Mutating a minibinder against a post-transcriptional regulator from Bacilli

The target was a post-transcriptional regulator from Bacilli.

Target sequence: MVEHERLFSKVLPVLKSKLEEMNLNGYEGITIEEIWNYCLQKKWRKKNLDEIRIHEAVSTIFSLKASEIVNYLQIQQFQSTNWFSEVNQEELRELLNPTNNNNSDKENV

Starting binder sequence: MDLEEFVERYPEDPEAAEKELKRWLRFKKGMSEREIEIVVRKVKAIFEVLGFDSKEELLEFLKELLN

A model of the two together, with the target as the first chain:
């Protein structure tokens, strides 16, 4: 069941339109539920969704940038896969932040 | 294009209103068929979500989308 189903049902045509826009711009493999969850977790995280106006919700959905949603989904995938397990977390952090003596201590070297 | 007239015509004859919108986007805005399809689907979604009794809000979104 989708969170906040009443609001979701009201704005579903806008979500579909946004997904189609993203697909036409080359961002495939994204689902309506992923766009919706992105809004809930990143755009409306501190909002009272019982009081959000439909106009505001439509504006937010239309303003979404596909690159931000893709980045969010990639981060969420890292957190939920087995390579985020305790065994793999050290390797992943090393890939994202190489340890071959870079300037992580912020000296001008 | 007269957006107030468009908002009034769309509920009465969506096919005719959409056809006029496509012509305007193609010949006055110079949009490709791909861009036209994106815009037309967003316009449909706006009417579906806001309904036909929200003329001021419809005009606000349409002005931002089409200008």
């Amino acid at each position: 069941m989708v969170e906040h189903e009443r609001l979701f049902s009201k704005v579903l045509p806008v979500l579909k339109s946004k997904l189609e826009e993203m697909n036409l711009n080359g961002y495939e493999g994204i689902t309506i539920e992923e766009i919706w969850n992105y809004c809930l977790q990143k755009k409306w995280r501190k909002k009272n969704l019982d009081e959000i106006r439909i106009h505001e919700a439509v504006s937010t959905i239309f303003s979404l940038k596909a690159s931000e949603i893709v980045n969010y989904l990639q981060i969420q995938q890292f957190q939920s896969t087995n390579w985020f397990s305790e065994v793999n977390q050290e390797e992943l952090r090393e890939l994202l932040n190489p340890t071959n003596n870079n300037n992580s201590d912020k000296e001008n070297v | 294009m007269d957006l107030e007239e468009f908002v009034e015509r769309y509920p009465e004859d969506p096919e005719a209103a959409e056809k006029e919108l496509k012509r305007w986007l193609r010949f006055k805005k110079g949009m490709s068929e791909r861009e036209i399809e994106i815009v037309v689907r967003k316009v449909k979604a706006i009417f579906e979500v806001l309904g036909f009794d929200s003329k001021e809000e419809l005009l606000e979104f349409l002005k931002e989308l089409l200008n």

All structures and effects described here were predicted by computation, and none was tested in an experiment.

1. After K42M, the binder was predicted to hold on to the target more loosely than the starting design, which remained the baseline. K42, in the binder's third helix, had formed a salt bridge with target E21 and rested against target F62. Methionine kept the F62 contact and added packing and a backbone hydrogen bond with target S17, while binder L65 also reached F62. These gains apparently could not make up for the lost charge pair.

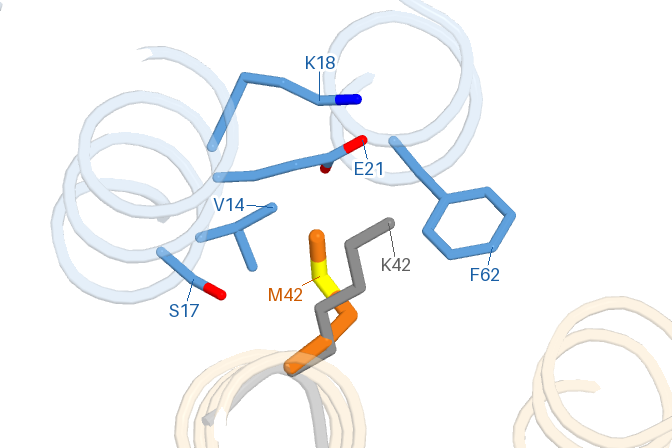
K42M with target S17, E21 and F62, showing the old side chain in gray, the new one in orange and target residues in blue. Here and below, any dashes link polar atoms that lie close in one sampled model; only those that persist from model to model count as bonds in the text.

2. E57S left the binder, by prediction, about as potent at binding the target as the baseline. E57, in the fourth helix, had made a salt bridge with target R53 and lain against target H55, whereas the short serine only grazed H55. This salt bridge therefore seemed dispensable. The mutation was not carried forward.

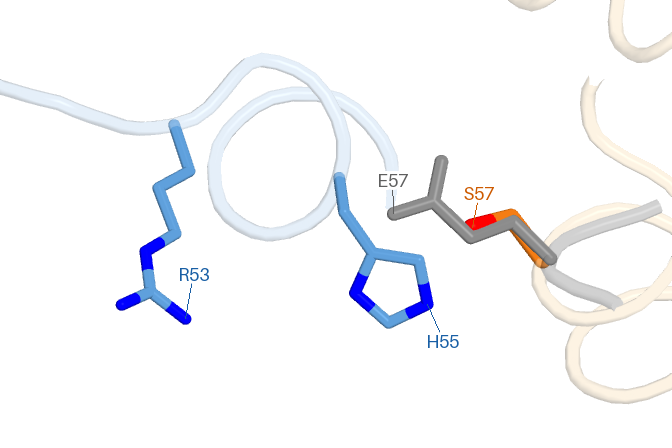
E57S beside target R53 and H55.

3. With V49I, the modelled binder held the target less firmly. V49, in the third helix, had nestled against the nonpolar target residues V11, P13 and V14. Isoleucine, one carbon larger, kept those contacts and extended to target V58. The contacts did not explain the decline, a reminder that touching more of the target need not help. Valine stayed.

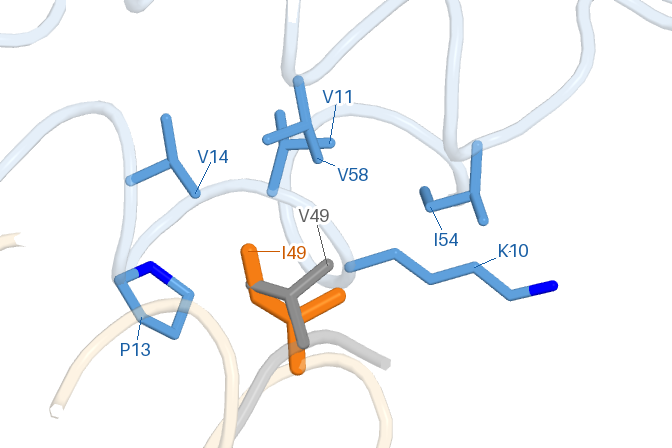
V49I among target V11, P13, V14 and V58.

4. The next mutation was E60N, and predicted affinity for the target was roughly maintained. E60, in the fourth helix, had hydrogen-bonded to target H55, while the shorter, neutral asparagine made no lasting contact with the target. The bond probably contributed little, as is common where water can take a partner's place. The baseline was unchanged.

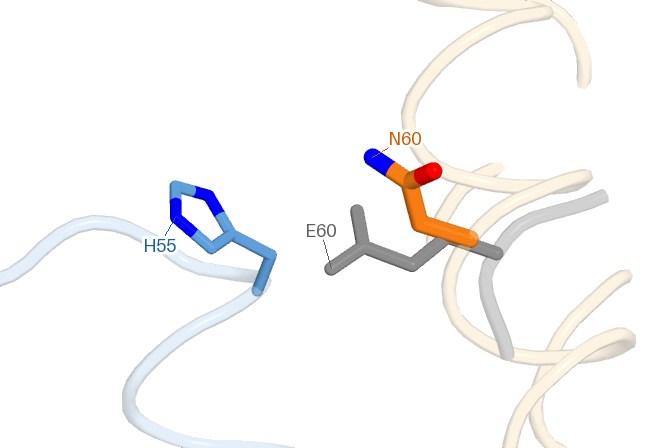
E60N shown with target H55.

5. When K42L and E48Y were made together, the binder was expected to bind the target far worse. In the baseline's third helix, K42 paired with target E21 and E48 leaned on target P13. The variant could not be placed reliably on the target, so its contacts were unknown. Leucine cannot form a salt bridge, which may have mattered, but the two mutations could not be judged separately. Neither was kept.

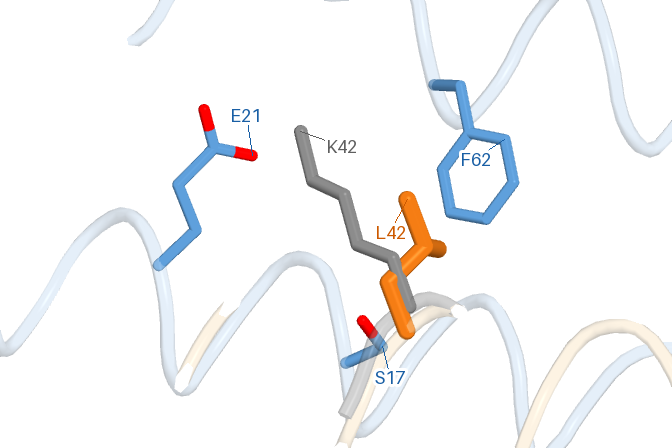
K42L, overlaid on the earlier design's pose, with target S17, E21 and F62.

6. After A45T and V49D, the binder's computed hold on the target was looser than the baseline's. Threonine retained the alanine's contacts with target P13 and V14, but aspartate kept only P13, giving up target V11 and V14. Elsewhere, binder E37 met target L24 and binder L50 met V14, while binder R41 and E48 lost their packing against target E20 and P13, respectively. A charge beside a nonpolar patch was a plausible cost, although the bulkier threonine could have contributed. Both were dropped.

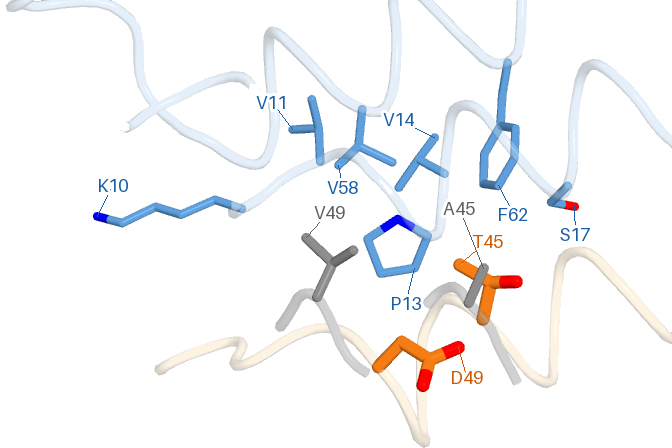
A45T and V49D with target V11, P13 and V14.

7. E60T appeared in the prediction to leave binding about as potent as the baseline's. Threonine merely brushed target H55, where glutamate had made a hydrogen bond, and binder E37 gained a contact with target L24. Like E60N, this suggested that the interface did not depend on that bond. The baseline kept E60.

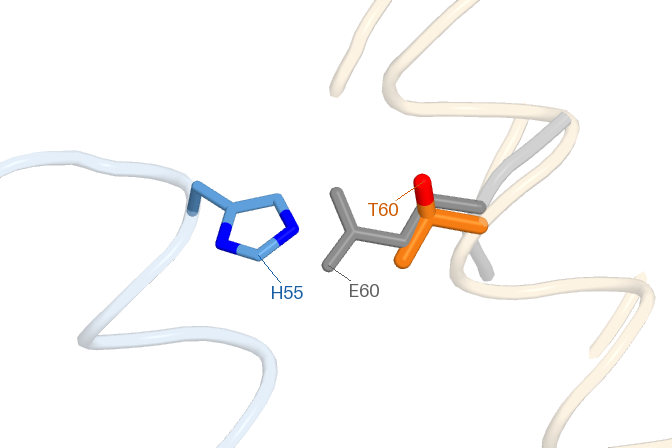
E60T alongside target H55.

8. With K42S, the binder was predicted to hold the target far less firmly, and the mutation was discarded. No trustworthy bound arrangement emerged. Serine has neither the charge that lysine offered target E21 nor the long carbon chain that lay against target F62. Since methionine, which kept the length alone, had cost less, both properties probably mattered.

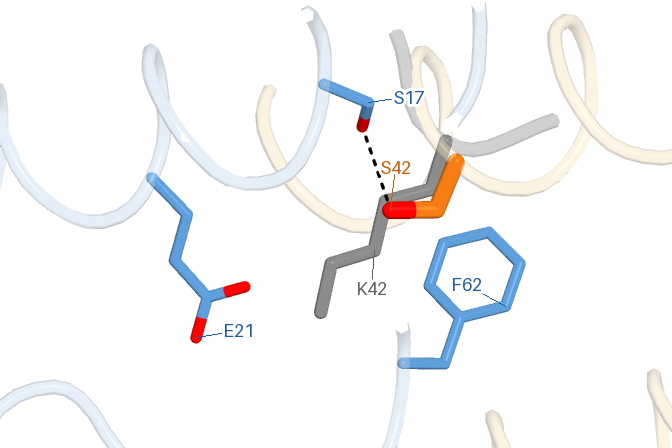
K42S with target S17, E21 and F62.

9. This trial combined R34I and E57V, and computed affinity stayed about level. R34, in the third helix, had hydrogen-bonded to target N25 and the backbone of target L24; isoleucine made nonpolar contact with L24 instead. Valine gave up the salt bridge to target R53 but stayed against target H55, which binder L50 now touched too. Either the polar contacts were worth little or the new packing offset their loss. Neither mutation was adopted.

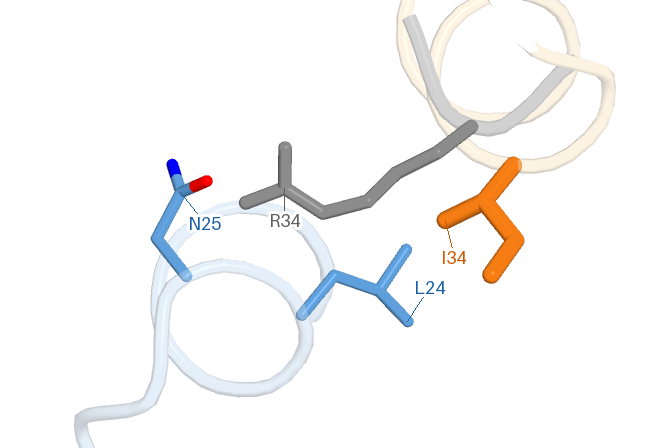
R34I beside target L24 and N25.

10. Once F61M was made, the binder was expected to bind the target better. F61, in the fourth helix, had covered target H55, V58, S59 and F62. Methionine kept all but F62, and binder R34 lost its hydrogen bond to the backbone of target L24. A flexible nonpolar chain may have fitted this surface more comfortably than a rigid aromatic ring. The F61M design became the baseline.

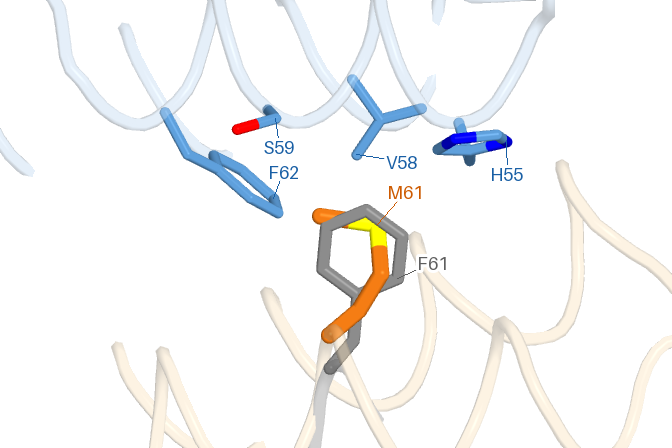
F61M with target H55, V58, S59 and F62.

11. After A45E, the binder was predicted to grip the target far more loosely than the new baseline. The small methyl group of A45 had sat against target P13 and V14, and the variant yielded no dependable structure of the complex. Glutamate was probably too large, too polar or both for such a close approach to nonpolar residues. Alanine was retained.

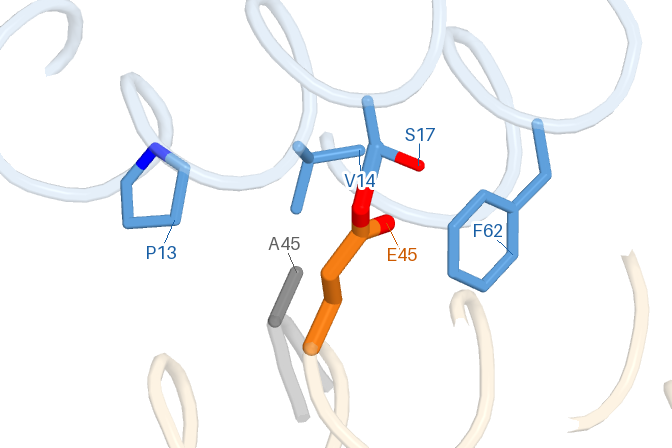
A45E with target P13, V14, S17 and F62.

12. R34K gave a binder whose modelled binding potency roughly equalled the baseline's. In this baseline, R34 simply rested against target L24. Lysine preserved that contact and the positive charge, and added a hydrogen bond to the L24 backbone. With no evident benefit from the bond, position 34 again looked tolerant, and arginine stayed.

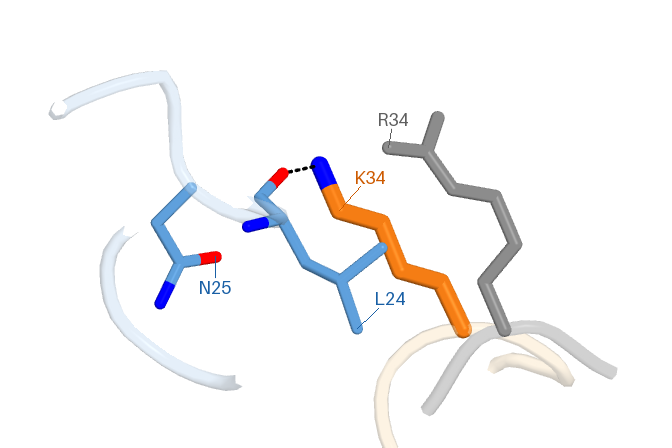
R34K near target L24 and N25.

13. With M61L, the binder held the target far more firmly in the prediction. Leucine touched the same target residues as methionine: H55, V58 and S59. Elsewhere, binder V49 reached target K10 and binder L50 parted from target I54. These shifts did not account for so large a gain. Leucine is compact and has less flexibility to lose on binding than methionine, so it may have offered a snug fit without phenylalanine's bulk. It was carried into the baseline.

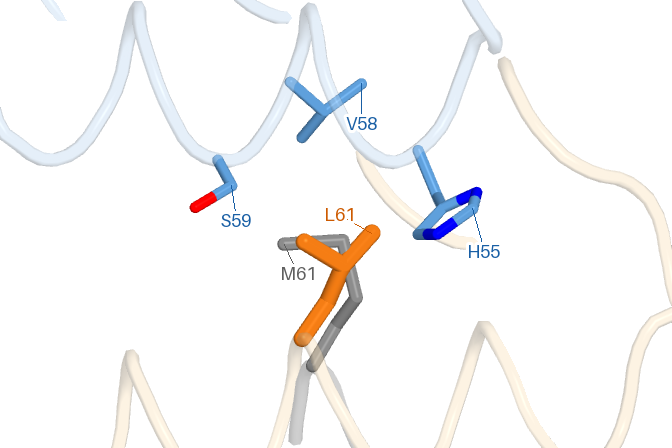
M61L with target H55, V58 and S59.

14. Next came I46P, and predicted affinity worsened sharply. Proline still touched target F62, as isoleucine had. However, binder V49 lost target V14 and binder E57 lost a hydrogen bond to target H55, while binder L50 and L65 picked up target I54 and F62, respectively. Proline lacks the backbone amide hydrogen that a helix relies on, so it probably distorted the third helix, which bore much of the interface. The mutation was rejected.

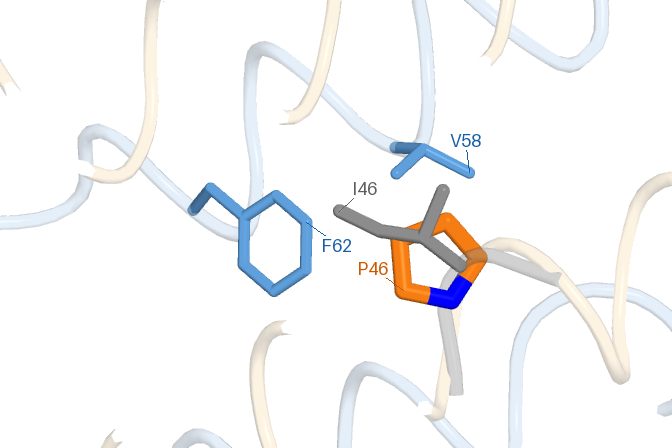
I46P beside target V58 and F62.

15. When V49I and D53M were made together, the binder was expected to bind the target better. D53, in a binder loop, had made no persistent contact, whereas methionine lay against target I54 and H55. I49 touched only target P13, giving up valine's contacts with target K10, V11 and V14. Binder F52 gained K10 and I54, and binder R34 left target L24. New nonpolar packing around the loop may have driven the gain, since V49I alone had hurt. That was on an earlier baseline, though, and D53M was never tried alone. Both mutations joined the baseline.

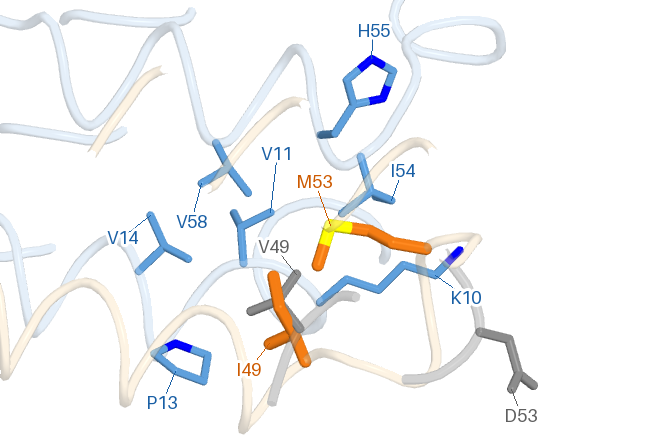
V49I and D53M with target K10, P13, I54 and H55.

16. After I38G and E64Y, the modelled binder held on to the target more loosely than the baseline. I38, in the third helix, had pressed against target E21 and L24, and glycine kept neither contact. In the fourth helix, tyrosine replaced the hydrogen bond from E64 to target S59 with simple packing. Binder K42 lost its packing against E21, along with its proximity to the like-charged target K18, and binder A45 lost target P13. Glycine may have removed useful surface and loosened the helix, but the tyrosine's share was unknown. Neither was kept.

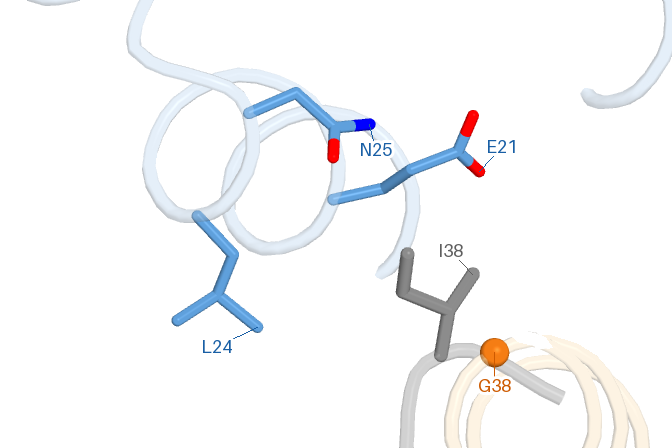
I38G with target E21, L24 and N25.

The best design overall came from trial 15. It carried V49I, D53M and F61L, the last reached by way of methionine, and was predicted to bind far better than the starting design.

Final binder sequence: MDLEEFVERYPEDPEAAEKELKRWLRFKKGMSEREIEIVVRKVKAIFEILGFMSKEELLELLKELLN

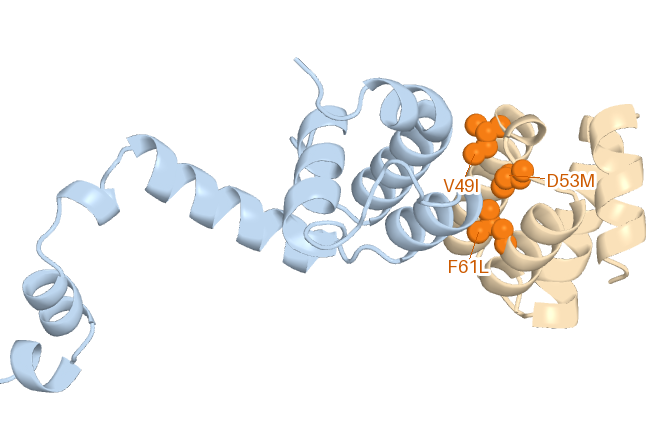
The whole final complex, with the target in pale blue, the binder in pale orange and side chains that differ from the start as orange spheres.

Against this target, the predictions favored an intact third helix with a long, positive side chain at binder position 42, able to pair with target E21 while lying against target F62. They also favored a small residue at position 45, facing target P13 and V14, and probably nonpolar bulk at position 38, beside target L24. Binder R41 formed a salt bridge with target E20 in the final design, but its worth was never tested directly.

The clearest predicted gains came at binder position 61, where the surface formed by target H55, V58 and S59 preferred leucine to methionine, and methionine to phenylalanine. Methionine at binder position 53, reaching target I54 and H55, was favored in combination with isoleucine at 49. Binder positions 34, 57 and 60 tolerated the replacements tried, without benefit.

The predictions argued against removing the charge at binder position 42, placing glutamate at 45 or proline at 46, and making V49I alone in the starting design. Aspartate at 49 and glycine at 38 also looked unfavorable, though each was seen only alongside another mutation.